# Substitutions in a minibinder against the exodeoxyribonuclease 7 small subunit

The target is the exodeoxyribonuclease 7 small subunit from Actinomycetes.

Target sequence: MSSKVAEEALGYEQARDELIEVVRRLEAGGTTLEESLALWERGEELAKVCRRWLDGARARLDAALAEEDEAGGESGTGGDSEGGSE

Starting binder sequence: PSREEIADRLVRALERFARAIREGAGGNPDNERVARRLRRNLRRSRGLFASNRLFVRQFERIVRNIARQIPGRPPARHARRAVRFARELMA

Modelled complex:
């Protein structure tokens, strides 16, 4: 895994964990109106970090599937030409 | 209905919530400020409601906390609708 992908994975896990903590803070109660709005803004930031990671993971999956089709697609149809399922 | 349809209903309920807050209390500057911040946050958050259950969960709590602090039947009604749609997204 590249250094950039590893760094982004750590950022995703940290953002997810902090978002869980935001939820716990709100569930404990007693937040002021200003604090509630600030937590919304923070939660939005964290959710966007998570979304960027998930979009990147989907793009990497799409690329891997395209490479699989390219490697197998030279024979025309894929899947059963690889032999292992019978 | 699709998650995107429920998210759209949630967004509309929140727009009405912000509007009811602004219109309540006869032009109270604090309500106006809260309503503007809610609408800004809603615009920034629009794409997250269908795709991030933790965000929806924290959001449900935020709406309840804000509604508790803003008196009046119209804000309370729209907050309850938003909470129902948020719970559908989490189900």
């Amino acid at each position: 895994m590249s250094s950039k992908v590893a760094e982004e994975a750590l950022g995703y896990e940290q953002a997810r964990d902090e978002l869980i903590e935001v939820v716990r803070r709100l569930e404990a109660g007693g937040t002021t109106l200003e604090e509630s709005l600030a937590l919304w803004e923070r939660g939005e930031e964290l959710a966007k970090v998570c979304r960027r990671w998930l979009d990147g993971a989907r793009a990497r999956l799409d690329a891997a599937l395209a490479e699989e089709d390219e490697a197998g697609g030279e024979s025309g149809t894929g899947g059963d030409s690889e032999g292992g399922s019978e | 209905p699709s998650r995107e349809e429920i998210a759209d209903r949630l967004v509309r309920a929140l727009e009405r919530f912000a509007r009811a807050i602004r219109e309540g209390a006869g032009g109270n500057p604090d309500n106006e400020r809260v309503a503007r911040r809610l609408r800004r946050n809603l615009r920034r958050s629009r794409g997250l409601f269908a795709s991030n259950r933790l965000f929806v969960r924290q959001f449900e709590r935020i709406v309840r906390n804000i509604a508790r602090q803003i008196p009046g039947r119209p804000p309370a009604r729209h907050a309850r609708r938003a909470v129902r749609f948020a719970r559908e997204l989490m189900a």

All structures here come from a model, and the effects on binding are predicted from those structures rather than measured.

## 1. N41A/L54E

What happens when the binder takes N41A/L54E? Computed binding goes down, so the starting design remains the parent sequence. Asn41, in binder helix 2, lies against target Trp40 and hydrogen-bonds to Glu41, while Leu54, in helix 3, covers target Leu19 and Ile20. The variant cannot be placed reliably, but alanine cannot make that side-chain bond, and glutamate probably suits the nonpolar patch poorly.

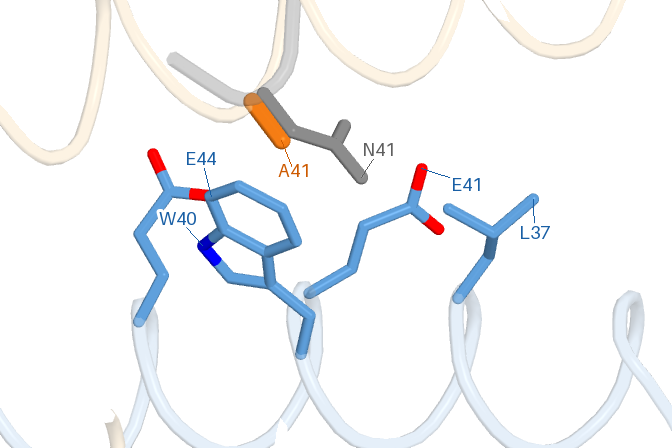
N41A, with the old side chain in gray, the new one in orange, and target Leu37, Trp40, Glu41 and Glu44 in blue. The close-ups each come from a single predicted structure, whose polar contacts are dashed; the text counts only contacts that most of the models share.

## 2. N31H/I62V

How much difference can N31H/I62V make? Computed binding rises sharply, and both substitutions enter the parent sequence. In helix 2, His31 grazes target Leu33, where asparagine had no stable contact. In helix 3, Val62 keeps isoleucine's contacts with target Leu26, Ser36 and Trp40. Nearby, binder Asn65 gains a hydrogen bond to the Leu26 backbone, and binder Ile66 reaches Ser36. The smaller valine may let the helix settle closer, though neither substitution is tested alone.

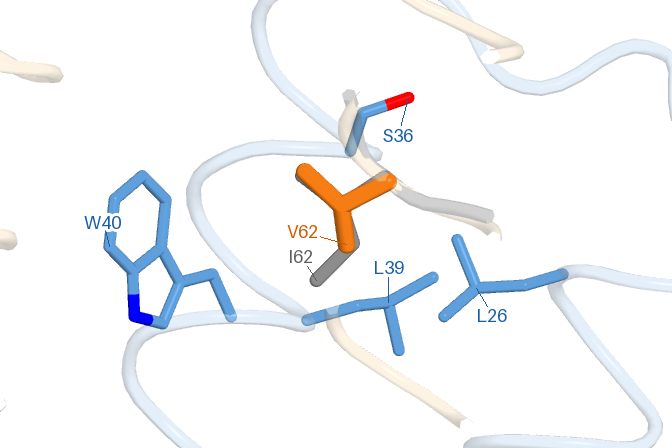
I62V among target Leu26, Ser36, Leu39 and Trp40.

## 3. R33E/V34E/N52H

What about R33E/V34E in helix 2, with N52H in the following loop? The design is far less likely to bind, by the model, and is dropped. With no dependable structure, we can only infer why. Arg33 paired with target Glu34, which glutamate should repel, and Val34 covered target Leu33 and Leu37, poor neighbors for a charge. Asn52 made only glancing contacts.

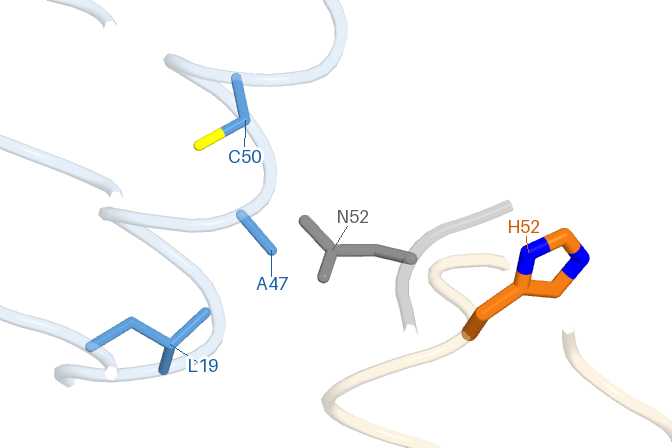
N52H, laid onto the parent's pose, near target Leu19, Ala47 and Cys50.

## 4. R37E/R61K

Does replacing two arginines, through R37E/R61K, matter? The step is predicted to be neutral, and the parent sequence stays. Binder Glu37 and Lys61 lose the salt bridges to target Glu41 and Glu27, but keep their packing against Leu37 and against Leu26 and Glu27, respectively. Binder Arg44 picks up the bridge to Glu41, which may offset the losses.

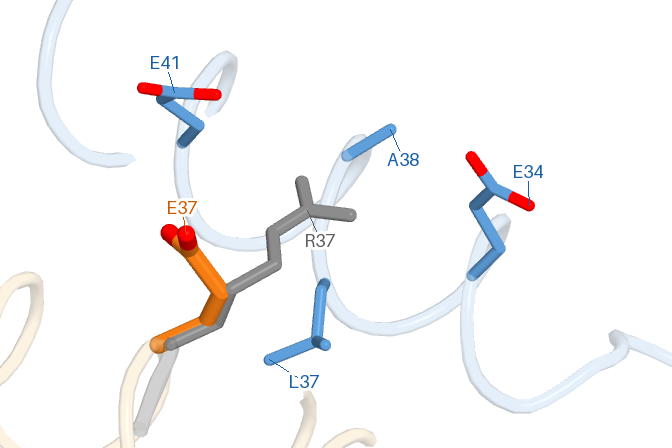
R37E beside target Glu34, Leu37, Ala38 and Glu41.

## 5. L38F/G47Q

How does helix 2 fare with the larger residues of L38F/G47Q? Computed binding hardly moves, and neither is kept. Phe38 meets target Leu37 and Trp40 just as leucine did. Gln47 only brushes target Arg51, losing glycine's backbone hydrogen bond, while binder Arg37 gains a salt bridge to target Glu34. Gains and losses may roughly cancel.

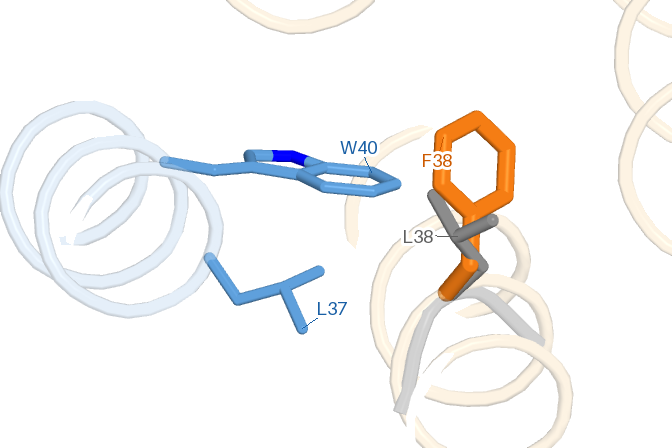
L38F next to target Leu37 and Trp40.

## 6. L48D/R61N

What follows from the short polar side chains of L48D/R61N? They are expected to hurt badly and are discarded. At the end of helix 2, Leu48 rested on target Glu44, Ala47 and Lys48. Aspartate gives up that packing and brings a negative charge close to Glu44, a plausible double penalty. In helix 3, Asn61 still touches target Leu26 but loses Glu27.

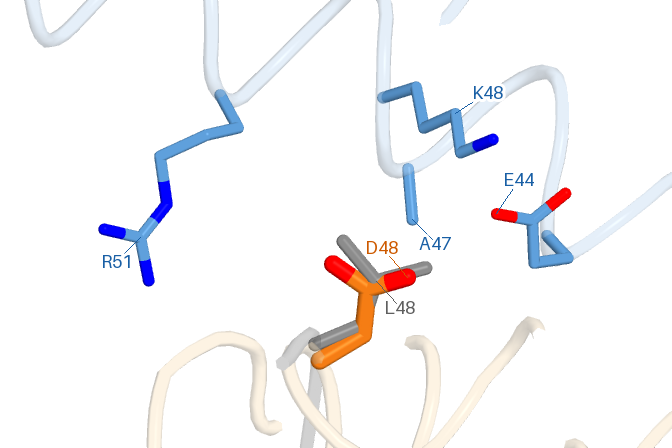
L48D with target Glu44, Ala47, Lys48 and Arg51.

## 7. L14Y/R37F/R44Y

Do the aromatic rings of L14Y/R37F/R44Y suit this surface? They are predicted to be strongly deleterious, so the parent sequence stands. Tyr14, in helix 1, scarcely reaches target Trp40. Phe37 spreads over target Leu37, Trp40 and Glu41, and Tyr44 leans on Lys48, but the arginines' salt bridges to Glu41 and Glu44 vanish, as does binder Asn41's hydrogen bond. Added packing seems a poor exchange for polar partners along this acidic stretch.

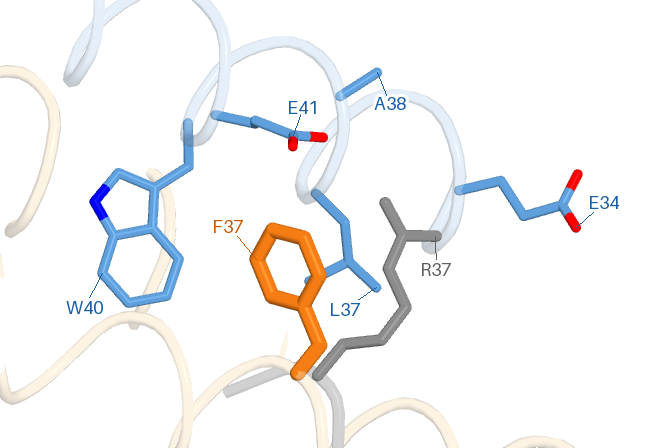
R37F amid target Glu34, Leu37, Ala38, Trp40 and Glu41.

## 8. R44V/F55V

And if valine goes into both helices, as R44V/F55V? Computed binding falls steeply, and the pair is rejected. Phe55 lay across target Trp40, Gly43, Glu44 and Ala47, where the small glycine and alanine leave room for a ring. Val55 merely skims target Leu19. Val44 touches target Lys48 but loses arginine's polar bonds, so both substitutions may contribute.

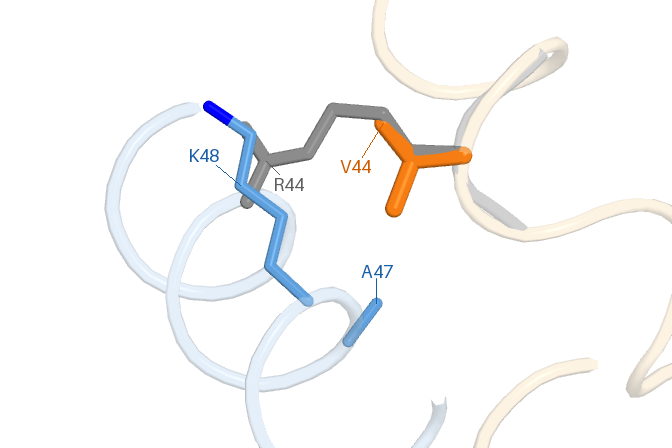
R44V near target Ala47 and Lys48, with the old binder laid onto the new pose.

## 9. L38V/L54D

What comes of exchanging two leucines in L38V/L54D? By the model, binding becomes much less likely, and both leucines stay. The variant has no trustworthy pose. Valine may be too short to match Leu38's reach to target Leu37 and Trp40, and aspartate would put a charge against target Leu19 and Ile20, as glutamate would in step 1.

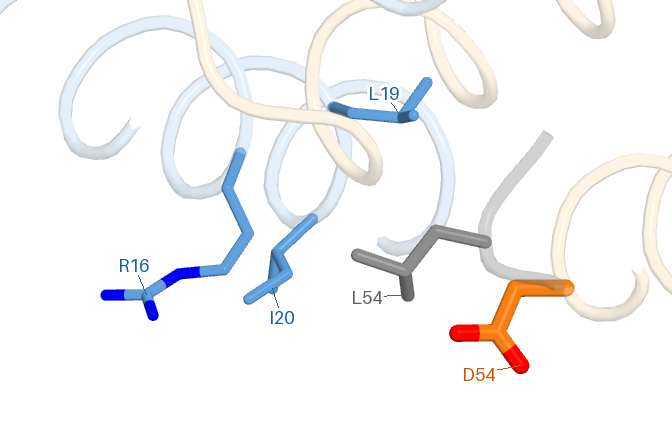
L54D, laid onto the parent's pose, by target Arg16, Leu19 and Ile20.

## 10. N41V/Q69F

Suppose two amides turn hydrophobic, with N41V/Q69F? The predicted effect is severely deleterious, and the step is abandoned. Asn41 hydrogen-bonded to target Glu41, and Gln69, late in helix 3, to the backbone of target Thr31. Neither new side chain can do this, a possible cause, although the model finds no convincing arrangement to inspect.

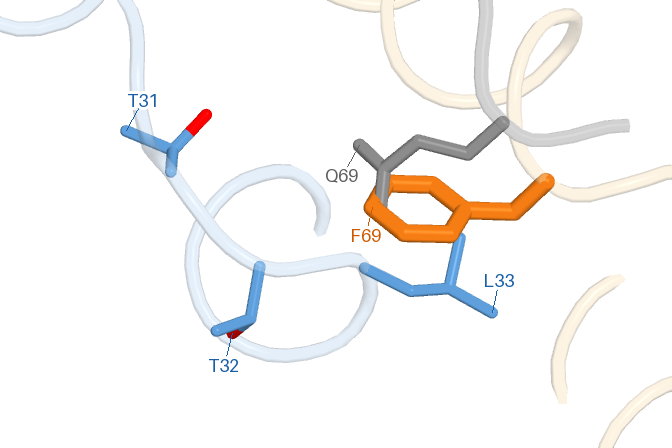
Q69F alongside target Thr31, Thr32 and Leu33.

## 11. L54M/N65M

How do the flexible methionines of L54M/N65M perform in helix 3? They are expected to hurt and are not retained. Met54 covers target Leu19 and Ile20, as leucine did. Met65 trades asparagine's hydrogen bonds to target Thr31 and the Leu26 backbone for faint contacts, a loss that new bonds elsewhere apparently fail to repay.

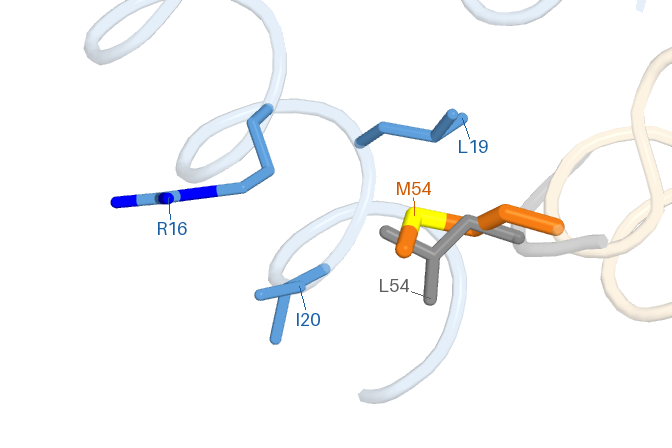
L54M with target Arg16, Leu19 and Ile20.

## 12. N41P/R57S

Where does N41P/R57S lead? Computed binding drops a long way, leaving the parent sequence unchanged. Pro41 still meets target Trp40 but loses the bond to Glu41. Proline may also distort helix 2, since binder Arg44, Ser45 and Leu48 all lose contacts. In helix 3, Ser57 gives up arginine's packing on target Val23 and its salt bridge to Glu27.

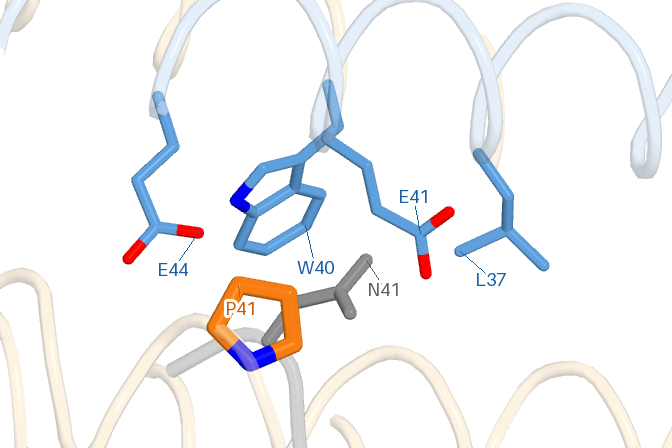
N41P facing target Leu37, Trp40, Glu41 and Glu44.

## 13. L42M/L54Y

What would you expect of L42M/L54Y? The pair is predicted to be deleterious and is set aside. Binder Met42 grazes target Trp40, and Tyr54 sits on target Leu19 and Ile20, just as the leucines did. The contacts do not explain the decline.

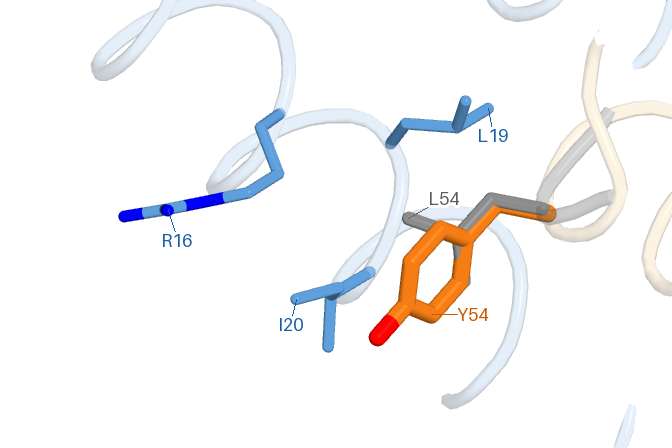
L54Y beside target Arg16, Leu19 and Ile20.

## 14. S51E/R61L

What if S51E/R61L adds one charge and removes another? Computed binding goes up, and this becomes the parent sequence. In the binder's loop, Ser51 only brushed target Arg51, whereas Glu51 forms a salt bridge with it. Leu61 loses arginine's bridge to target Glu27 but still lies against Leu26 and Glu27. Together with step 4, this suggests that packing matters more than charge at position 61.

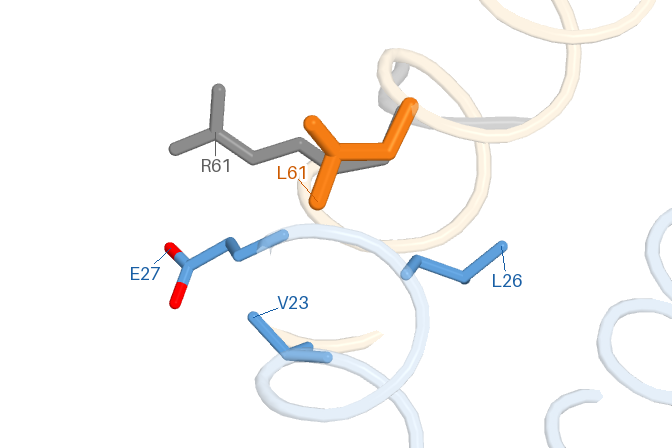
R61L next to target Val23, Leu26 and Glu27.

## 15. E51T/L54E

Does it matter where the glutamate sits, as in E51T/L54E? The move is expected to hurt greatly and is not adopted. Binder Thr51 loses the salt bridge to target Arg51, while Glu54 keeps contact with target Leu19 but lets go of Ile20. Again an acid at position 54 accompanies a decline, consistent with the cost of burying a charge.

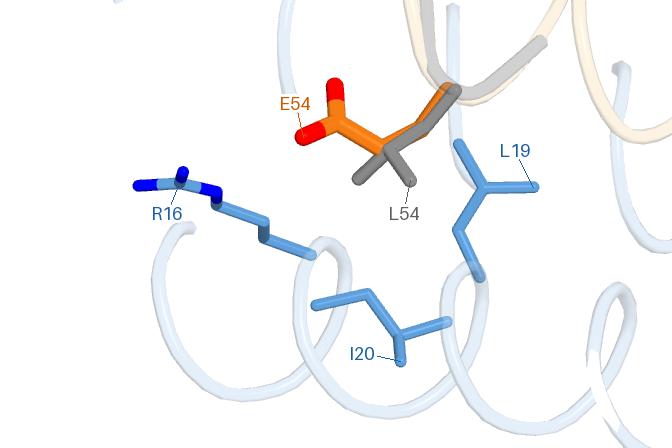
L54E near target Arg16, Leu19 and Ile20.

## 16. N41S/R44L/L48V

How does helix 2 respond to the shorter side chains of N41S/R44L/L48V? The model makes binding far less likely, so the parent sequence holds. Ser41 hydrogen-bonds to target Trp40, but the bond to Glu41 is gone. Leu44 loses arginine's polar links to target Glu44 and Lys48, and Val48 hardly reaches the surface around Ala47 that leucine covered. Binder Ser45 switches its bonding from Trp40 to Glu44, suggesting that the helix shifts.

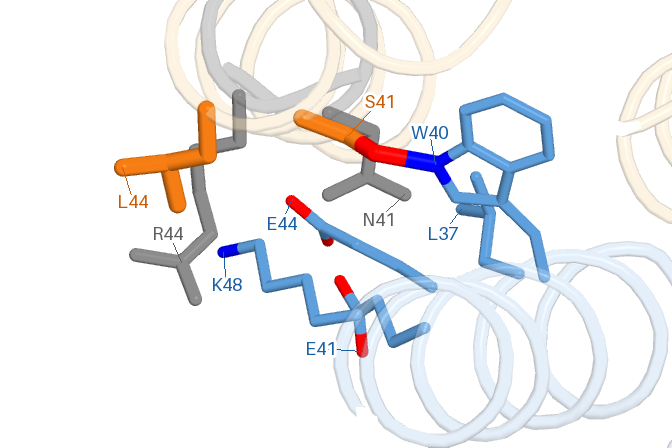
N41S/R44L with target Leu37, Trp40, Glu41, Glu44 and Lys48.

## 17. R33N/Q69T

What does R33N/Q69T do at the edge of the interface? It lowers computed binding and is left behind. Binder Asn33 cannot maintain arginine's salt bridge to target Glu34. Thr69 still touches target Leu33 but loses glutamine's hydrogen bonds to the Thr31 and Leu33 backbone, probably for lack of reach.

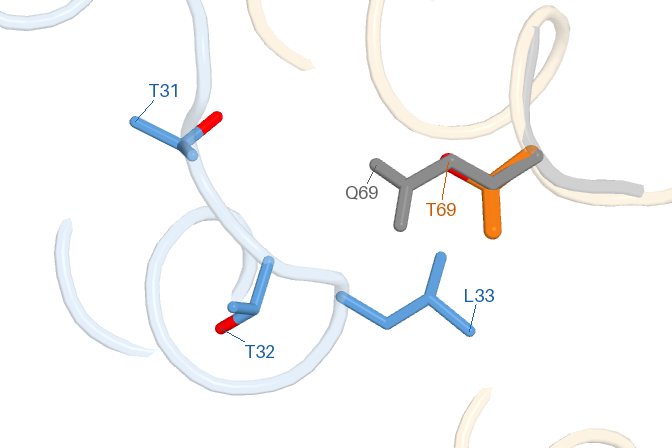
Q69T by target Thr31, Thr32 and Leu33.

## 18. Q58V/F59V/N65V

And a row of valines in helix 3, Q58V/F59V/N65V? The step is predicted to be beneficial, and all three join the parent sequence. Val58 rests on target Val22 and Leu26, which glutamine only skimmed. Val59 preserves phenylalanine's contact with target Trp40, and Val65 exchanges a hydrogen bond to target Thr31 for packing on Ser36. Compact nonpolar side chains seem to fit this largely hydrophobic face, though their separate shares are unknown.

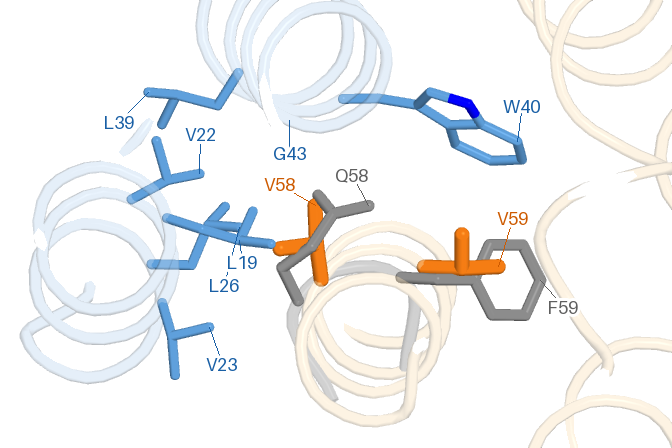
Q58V/F59V among target Leu19, Val22, Val23, Leu26, Leu39, Trp40 and Gly43.

## 19. L61I/I70F

Does reshaping two hydrophobic residues, with L61I/I70F, change anything? Computed binding stays about level, and neither is carried forward. Binder Ile61 keeps the contacts with target Leu26 and Glu27, and Phe70, in the loop after helix 3, keeps the one with Leu33. Both sites appear to tolerate another nonpolar shape.

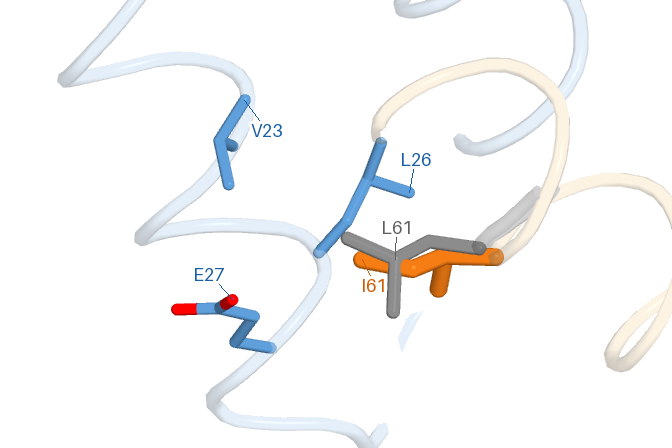
L61I against target Val23, Leu26 and Glu27.

## What this target wants from a binder

The best design overall comes from step 18. It carries N31H/S51E/Q58V/F59V/R61L/I62V/N65V and is predicted to bind far better than the start.

Final sequence: PSREEIADRLVRALERFARAIREGAGGNPDHERVARRLRRNLRRSRGLFAENRLFVRVVELVVRVIARQIPGRPPARHARRAVRFARELMA

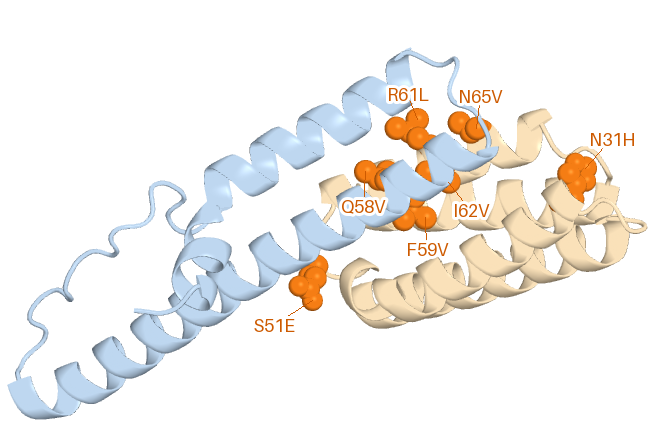
The final complex, with the target in pale blue, the binder in pale orange and the side chains that differ from the start as orange spheres.

The predictions favor a hydrophobic core around target Trp40 and Leu26. The binder supplies a ring at Phe55, compact valines at 58, 59, 62 and 65, and nonpolar side chains at 38 and 61. Around these, Leu54 covers target Leu19 and Ile20, Leu48 reaches target Ala47, and Val34 and Ile66 cover target Leu33 and Leu37.

Beside the core, the model favors matched polar partners: binder Asn41 with target Glu41, Arg44 with Lys48, Glu51 with Arg51, Arg57 with Glu27, and Gln69 with the Thr31 backbone. Not every salt bridge seems necessary, since those from binder positions 37 and 61 can go at little predicted cost.

The predictions disfavor acids at binder positions 34, 48 and 54, a small residue at 55, proline within helix 2, and every tested replacement of Asn41, Arg44 or Leu54. Because the substitutions always come in groups, each preference for a single position remains an inference.